# Reshaping a nanobody against a DUF4252 protein

The nanobody covered a patch of β-strands and adjoining loops on a DUF4252 domain-containing protein from Flavobacteriales. This surface mixed methionines and other nonpolar side chains with polar residues and exposed backbone groups. All structures and binding outcomes here were predicted by a computer model, and none was measured.

Target sequence: MRTLLTTFAFLLISALSFGQIEFDKIYASPSEDGATQYLRIYEDGLVLMVATKDDISQVKEYFTKESEGKTGVVLYKSQSKIKEGKKASFVLENDGNKINCIAQGMGTTLTLVMMSPTMGKQQKDFKVIE

Starting nanobody: EVQLVESGGGLVQPGGSLRLSCVGSGRTDEIDYMGWYRQAPGQEPEFLARINQGGTAKYADSVKGRFTISRDLAKSTVYLQMDYLKPEDTAVYYCNAITGFFPDSAWGQGTQVTVSS

Computed backbone of the complex, before any changes:
Amino acid sequence: MRTLLTTFAFLLISALSFGQIEFDKIYASPSEDGATQYLRIYEDGLVLMVATKDDISQVKEYFTKESEGKTGVVLYKSQSKIKEGKKASFVLENDGNKINCIAQGMGTTLTLVMMSPTMGKQQKDFKVIE
Amino acid sequence: EVQLVESGGGLVQPGGSLRLSCVGSGRTDEIDYMGWYRQAPGQEPEFLARINQGGTAKYADSVKGRFTISRDLAKSTVYLQMDYLKPEDTAVYYCNAITGFFPDSAWGQGTQVTVSS
Repeated sequence: MRTLLTTFAFLLISALSFGQIEFDKIYASPSEDGATQYLRIYEDGLVLMVATKDDISQVKEYFTKESEGKTGVVLYKSQSKIKEGKKASFVLENDGNKINCIAQGMGTTLTLVMMSPTMGKQQKDFKVIE
Repeated sequence: EVQLVESGGGLVQPGGSLRLSCVGSGRTDEIDYMGWYRQAPGQEPEFLARINQGGTAKYADSVKGRFTISRDLAKSTVYLQMDYLKPEDTAVYYCNAITGFFPDSAWGQGTQVTVSS
């Protein structure tokens, strides 16, 4: 009886914490063409995104909210700051090009749905890497 | 899929000009950006310029003021006007296309530019 209660409480606590979008993190998702998609969510809820063949040490040099990114890299920034929760909706923008996004937290994984007229609908899983 | 074909390369004297063309075919309505890179032997590819559907252009510092990117949306074509060419501009010039932020890039086979007396 007591062991079952403890196990049930542990599972319940795990389920309640599961699915929160983690802030102040860098996420990555591999691409089919050898590039990596990087997503960064700042503590204040600003979101950055880039896809590049650069390694993580190079990416860290320009993947900041104060940067316009490396020349030749298309760095997207969210038009708004997302709020804490399991789900967020936001728009990524670079030079007037916009991508509509819905993020869903899945533990250390984040599922991102991205949509634009040219890209169509894309869904990618991102994992925390830092 | 998108296919890209570059043209307009050749031999030019220092101080001269060339205009490169890149013609896209296939799913060109999916292209958000078209751009130019170059690669000299033994070097990494160098970004030169990129233009979006709205006509906003971005340039590498090394070519700003000498190179001009433009596009003809009706022909799915981008151009690179290269003025005041230097021997250091000698390279194979590649066109590429980008959809969204994904590096679902299409690349042409390249066109040789040689700046020499």

Residues are numbered sequentially along each chain, without an antibody numbering scheme. At the start, the binder's CDR3 lay against the largely nonpolar part of the patch, while CDR1 and CDR2 met the stretch from target Asn94 to Asn97. Framework residues Tyr37 and Phe47 contacted the target loop around Gly72. Each variant was built on the baseline, the best design up to that point, and compared with it.

## Variant 1: F102S

F102S replaced a CDR3 phenylalanine that rested against target Met119 and Gln122. Predicted affinity was far lower, and the model could not place the nanobody with confidence. Serine is small and polar, so it probably left bare the surface that the ring had covered.

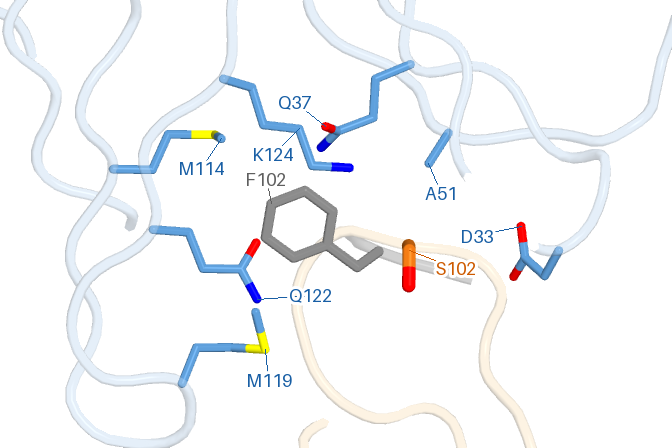
F102S near target Gln37, Met119 and Gln122, with the old side chain in gray, the new one in orange and target residues in blue. The close-ups each come from a single predicted structure, whose polar contacts are dashed; the discussion ignores those that don't recur across predictions.

## Variant 2: P103Q

Next along CDR3, Pro103 sat against target Ala35 and Ala51, and P103Q made it a glutamine. By the model, this variant was much less likely to bind. No reliable complex emerged. Proline offers a compact nonpolar ring and restrains the backbone, and a flexible, polar glutamine may have sacrificed both advantages.

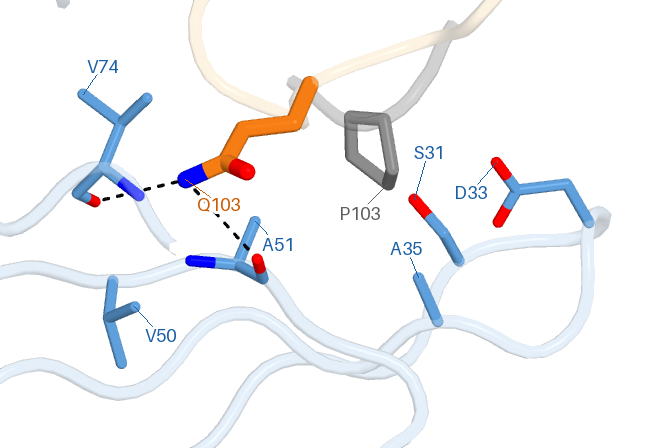
P103Q beside target Ala35, Val50 and Ala51.

## Variant 3: F101W

F101W enlarged the CDR3 ring that nestled among target Gln37, Met49, Tyr76, Ile99 and Met114. The change was computed to be strongly unfavorable, leaving the binding geometry uncertain. With neighbors on several sides, there may have been too little room for a rigid indole.

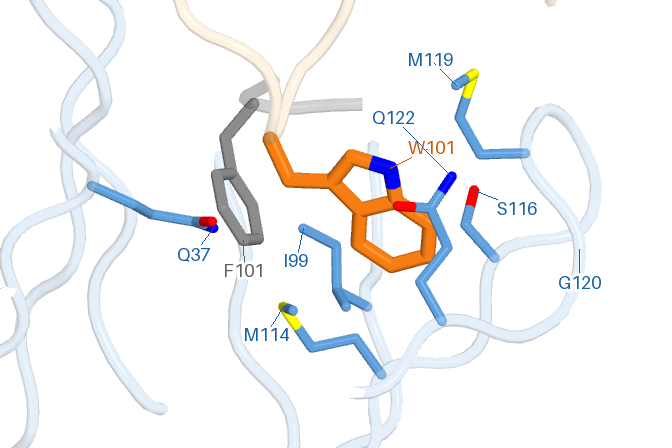
F101W with target Gln37, Ile99, Met114 and Met119.

## Variant 4: T99Y and P103R

Two CDR3 changes came together: T99Y, where threonine touched target Thr118 and Met119, and P103R, at the proline facing target Ala35 and Ala51. The pair was expected to reduce affinity sharply, and the model found no convincing arrangement. Either large side chain could have crowded the interface, and their effects could not be separated.

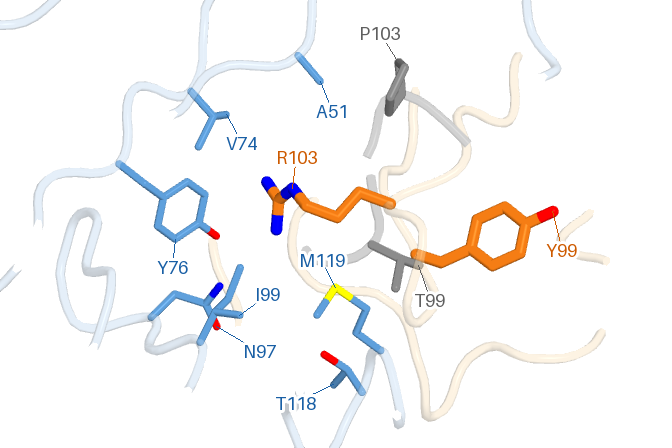
T99Y and P103R, superimposed on the baseline pose, near target Ala51, Thr118 and Met119.

## Variant 5: D29N and N52F

D29N neutralized a CDR1 aspartate that only grazed target Thr118, while N52F replaced a CDR2 asparagine hydrogen-bonded to the backbone of target Asp95. Binding became far less likely, by the model, with no dependable placement. Phenylalanine cannot supply that hydrogen bond, which makes it the more obvious suspect, although neither change was tested alone.

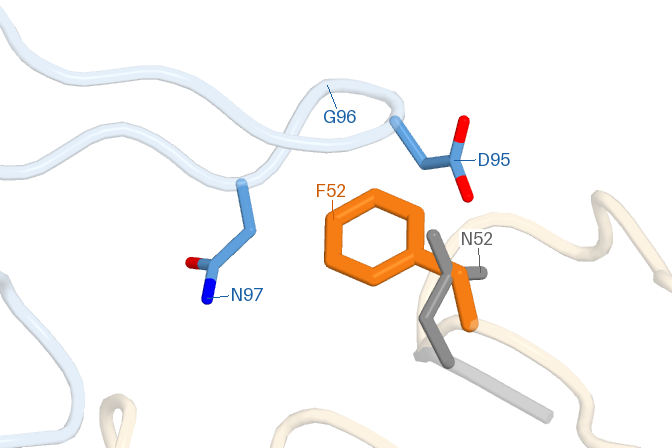
N52F beside target Asp95, Gly96 and Asn97.

## Variant 6: F101W and P103Q

This variant combined F101W, at the ring surrounded by target Met49, Tyr76 and their neighbors, with P103Q, at the proline against target Ala35 and Ala51. Predicted affinity fell steeply, and the complex was poorly defined. Each change had been unfavorable alone, and neither appeared to compensate for the other.

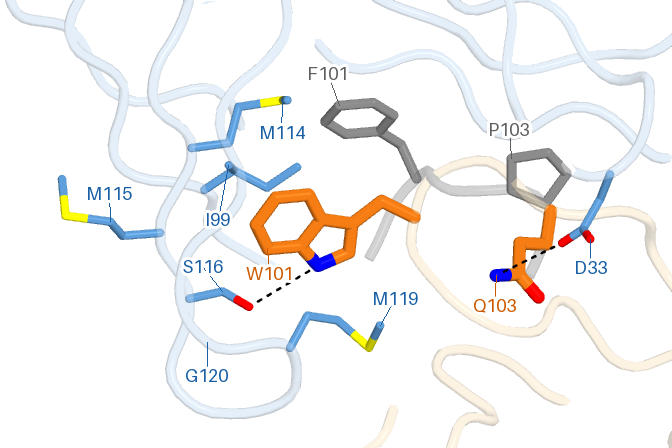
F101W and P103Q with target Asp33, Ile99, Met114 and Met119.

## Variant 7: F101M

F101M put a methionine in place of the ring contacting target Gln37, Met49, Tyr76, Ile99 and Met114. Predicted affinity was higher, and this variant became the baseline.

Met101 still lay against target Gln37, Met49 and Tyr76, but exchanged Ile99 and Met114 for Val50 and Ala51. Its backbone also formed a hydrogen bond to target Gln37. Methionine is hydrophobic, unbranched and flexible, so it could plausibly follow contours that the aromatic side chains fitted less well.

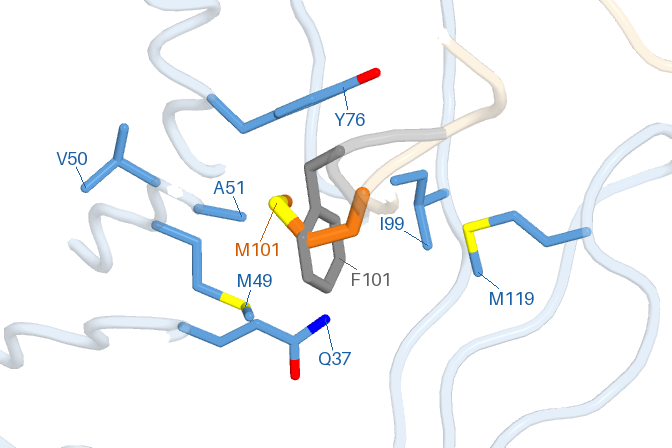
F101M among target Gln37, Met49, Val50, Ala51 and Tyr76.

## Variant 8: R50L

In the baseline, now carrying Met101, CDR2 Arg50 lay along target Gly72 and Val74 and hydrogen-bonded to the Gly72 backbone. R50L was computed to be highly unfavorable, and the model settled on no trustworthy pose. Leucine might suit a neighboring valine, but it lacks the reach and hydrogen-bond donors that arginine apparently needed to engage this loop.

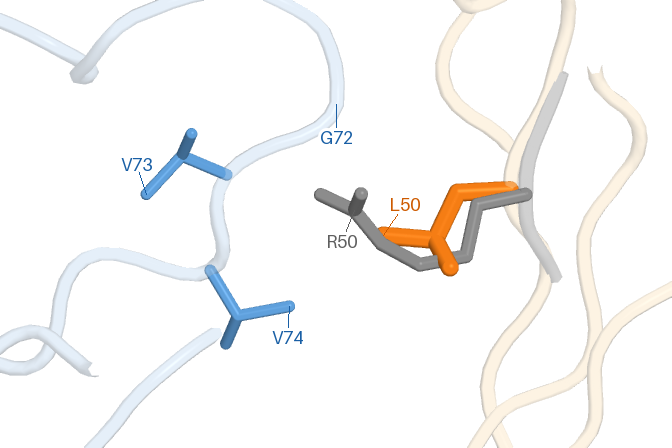
R50L, overlaid on the baseline pose, beside target Gly72, Val73 and Val74.

## Variant 9: F102S

F102S was tried with Met101 present, where Phe102 still contacted target Met119 and Gln122. The model again rated binding much less likely and gave no secure placement. The preference for a large nonpolar side chain over serine seemed to hold with either neighbor at position 101.

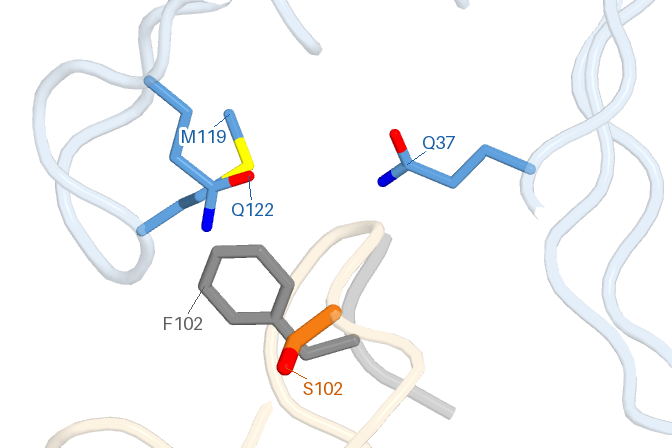
F102S near target Gln37, Met119 and Gln122.

## Variant 10: P103Q

P103Q was also revisited on this baseline, removing the proline from its seat against target Ala35 and Ala51. A large drop in affinity was predicted, and the nanobody's position was unresolved. Having methionine nearby evidently did not relieve the need for proline's shape or stiffness.

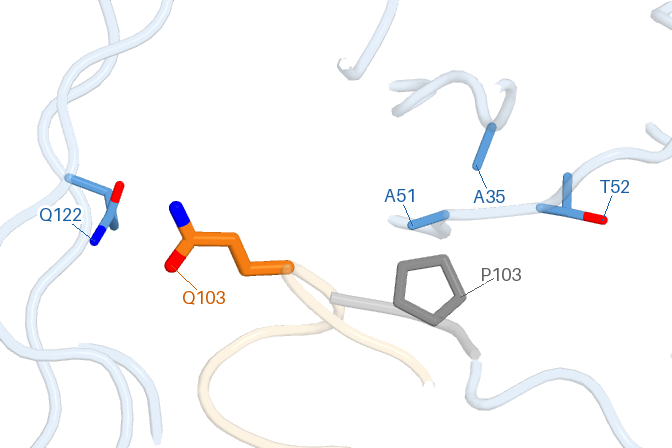
P103Q, superimposed on the baseline pose, with target Ala35, Ala51 and Thr52.

## Variant 11: T99I

T99I exchanged the CDR3 threonine against target Thr118 and Met119 for a somewhat larger, nonpolar side chain, also β-branched. The change was expected to reduce affinity greatly.

The binder's Ile99 only brushed target Thr118. Elsewhere, Arg50 lost its hydrogen bond to the target Gly72 backbone and its contact with Val74, and the Met101 backbone lost its bond to target Gln37. These scattered losses suggested that extra bulk, or the missing hydroxyl, had shifted how the nanobody sat.

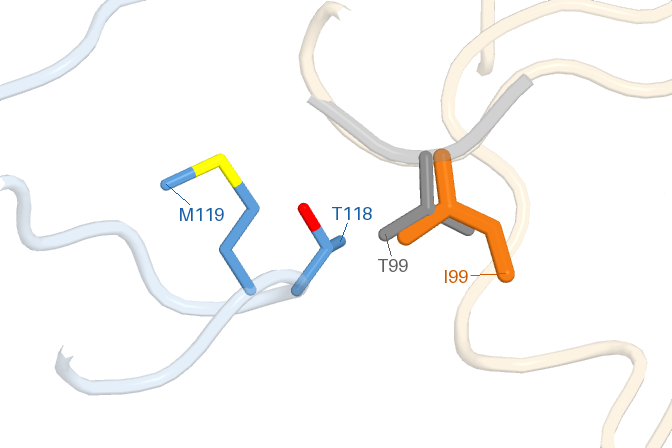
T99I beside target Thr118 and Met119.

## Variant 12: R50Y and T99R

R50Y replaced the arginine that engaged target Gly72 and Val74, and T99R lengthened the residue facing target Thr118 and Met119. Together they gave a far lower predicted affinity and no credible complex. Tyrosine may have been unable to reproduce arginine's backbone bond, while arginine may have been too large for position 99. The pairing left the blame unassigned.

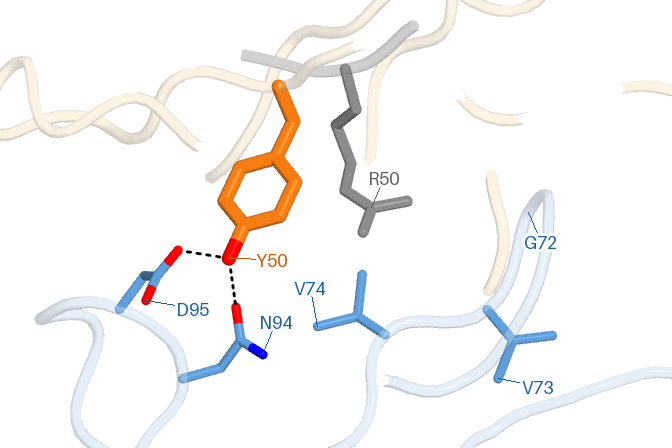
R50Y near target Gly72, Val73 and Val74.

## Variant 13: Y33S

CDR1 Tyr33 rested on target Val74 and Asn97 and hydrogen-bonded to both the side chain and backbone of target Asn94. Y33S shortened it to serine. By the model, the variant was far less likely to bind, and its orientation was uncertain. Serine retained a hydroxyl, but presumably held it too far from Asn94 and could not replace the ring's packing.

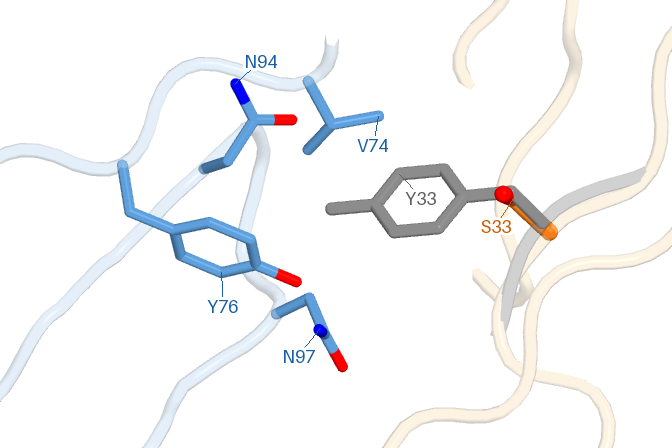
Y33S, overlaid on the baseline pose, with target Val74, Tyr76, Asn94 and Asn97.

## Variant 14: Y33I

Y33I placed a purely nonpolar side chain where tyrosine had contacted target Val74, Asn94 and Asn97. This too was computed to be very unfavorable, with no well-defined pose. Taken with serine, it suggested that the site needed tyrosine's combination of a broad ring and a distant hydroxyl.

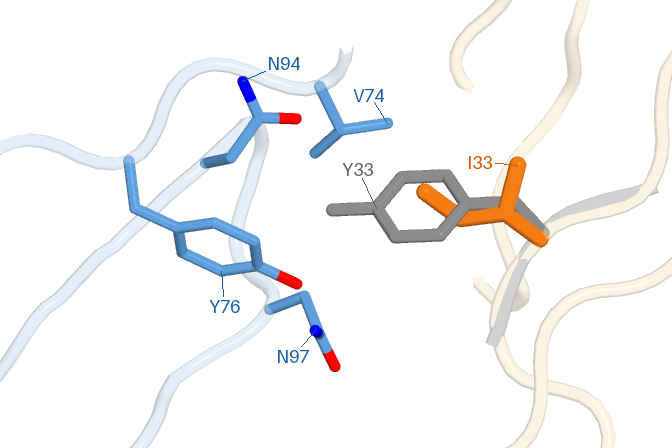
Y33I, superimposed on the baseline pose, near target Val74, Asn94 and Asn97.

## Variant 15: E30F and I98V

E30F altered a CDR1 glutamate in glancing contact with target Thr118, and I98V trimmed a CDR3 isoleucine that just reached target Val74. Predicted affinity was much lower.

Phe30 only skimmed target Pro117 and Thr118, and Val98 made no persistent contact. Arg50 lost its bond to the target Gly72 backbone, while Met101 lost both its hydrogen bond and its packing with target Gln37. The light contacts at the changed positions did not explain so large an effect, though either change may have disturbed the loops.

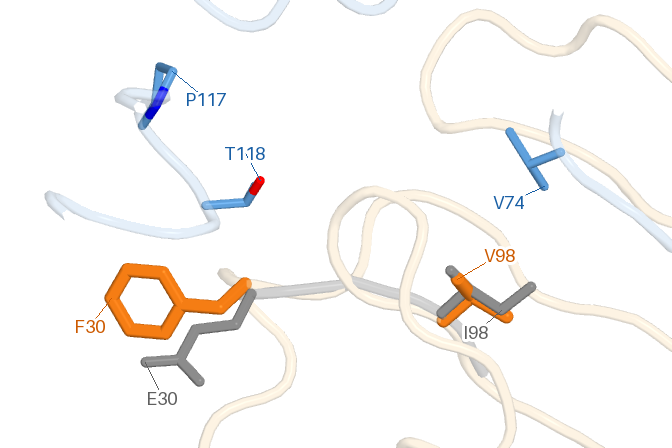
E30F and I98V with target Val74, Pro117 and Thr118.

## Variant 16: E30S and Y33L

E30S shortened the glutamate at the edge of target Thr118, and Y33L replaced the tyrosine spanning target Val74, Asn94 and Asn97. The model expected a severe reduction in affinity and could not position the binder reliably. Loss of tyrosine's ring and hydroxyl would fit the earlier results at position 33, but Ser30 may also have contributed.

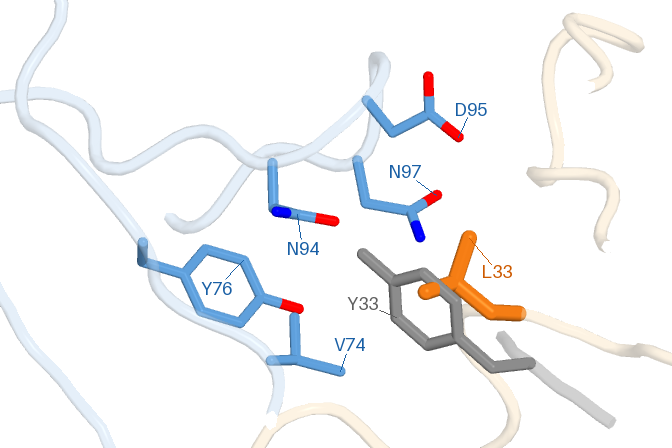
Y33L beside target Val74, Asn94 and Asn97.

## Variant 17: K58R and D104R

K58R kept the charge of a CDR2 lysine that formed a salt bridge with target Asp95. D104R reversed the charge of a CDR3 aspartate with no lasting target contact. The pair was expected to enhance affinity greatly, and both changes entered the baseline.

Arg58 preserved the salt bridge, and Arg104 likewise had no persistent partner. The binder's Asp32 gained a hydrogen bond to target Asn97, Phe47 reached target Lys70, and Arg50 switched its backbone partner from target Gly72 to Thr71. Meanwhile, the Met101 backbone bond to target Gln37 and the Phe102 contact with target Gln122 disappeared.

Arginine's broad guanidinium group may have engaged Asp95 better, or the charge reversal may have altered CDR3's shape or electrostatics. Neither change could be credited individually.

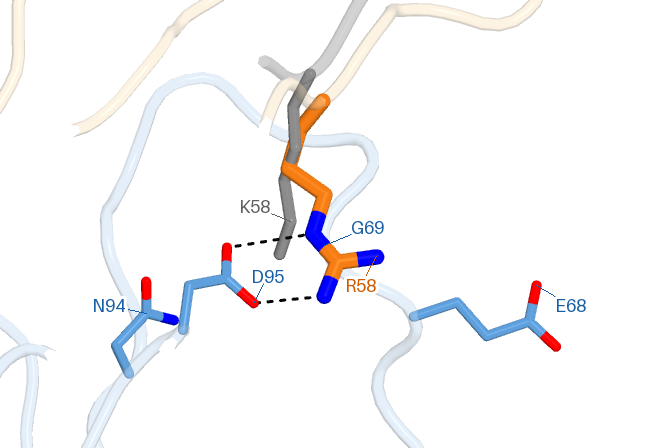
K58R with target Glu68, Asn94 and Asp95.

## Variant 18: M101I and F102W

M101I replaced the methionine lying among target Gln37, Met49, Val50, Ala51 and Tyr76. F102W enlarged the adjacent ring, which in this baseline rested on target Gln37 and Ala51. The variant was less likely to bind, by the model.

Ile101 kept most of methionine's partners but lost target Val50. Trp102 retained the ring's contacts, reached target Lys124 and hydrogen-bonded to target Gln122, while the binder's Ile98 lost its packing against target Val74. Branching at 101 or bulk at 102 may have worsened the overall fit despite the added contacts.

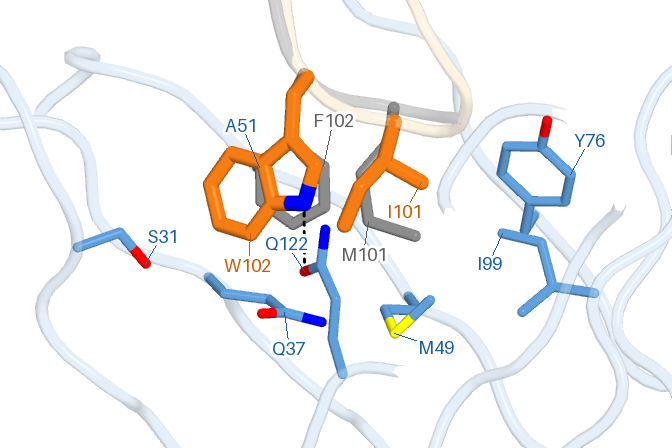
M101I and F102W among target Gln37, Met49, Ala51, Tyr76 and Gln122.

## The final design

The best design was variant 17, carrying K58R, F101M and D104R. Its predicted affinity was far higher than that of the starting nanobody, and its interface was modelled with confidence.

Final nanobody: EVQLVESGGGLVQPGGSLRLSCVGSGRTDEIDYMGWYRQAPGQEPEFLARINQGGTARYADSVKGRFTISRDLAKSTVYLQMDYLKPEDTAVYYCNAITGMFPRSAWGQGTQVTVSS

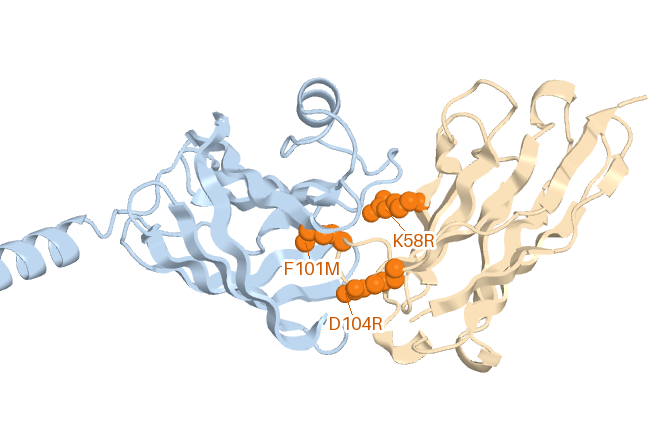
The final complex, with the target in pale blue, the binder in pale orange and the side chains changed from the start as orange spheres.

## What the target wants from a binder

In CDR3, the predictions favored a flexible, hydrophobic methionine at 101 against target Met49, Val50, Ala51 and Tyr76, followed by Phe102 and Pro103. They also favored the small Thr99 against target Thr118 and Met119. Tryptophan at 101, serine at 102, glutamine at 103 and isoleucine at 99 were each strongly disfavored.

On the polar side, the model preferred side chains with reach and hydrogen-bonding groups: Tyr33 toward target Asn94 and Tyr76, and Arg50 toward the backbone of target Thr71 and Val73. Asn52 and Arg58 met target Asp95, although arginine at 58 was favored only as a pair with Arg104. The binder's Asp32, Tyr37, Phe47 and Asp61 added contacts but were never varied, with Asp61 forming a salt bridge to target Lys70.

Above all, the predictions argued against trading Tyr33 or Arg50 for shorter or purely nonpolar residues, and against adding bulk to CDR3 merely to touch more of the target.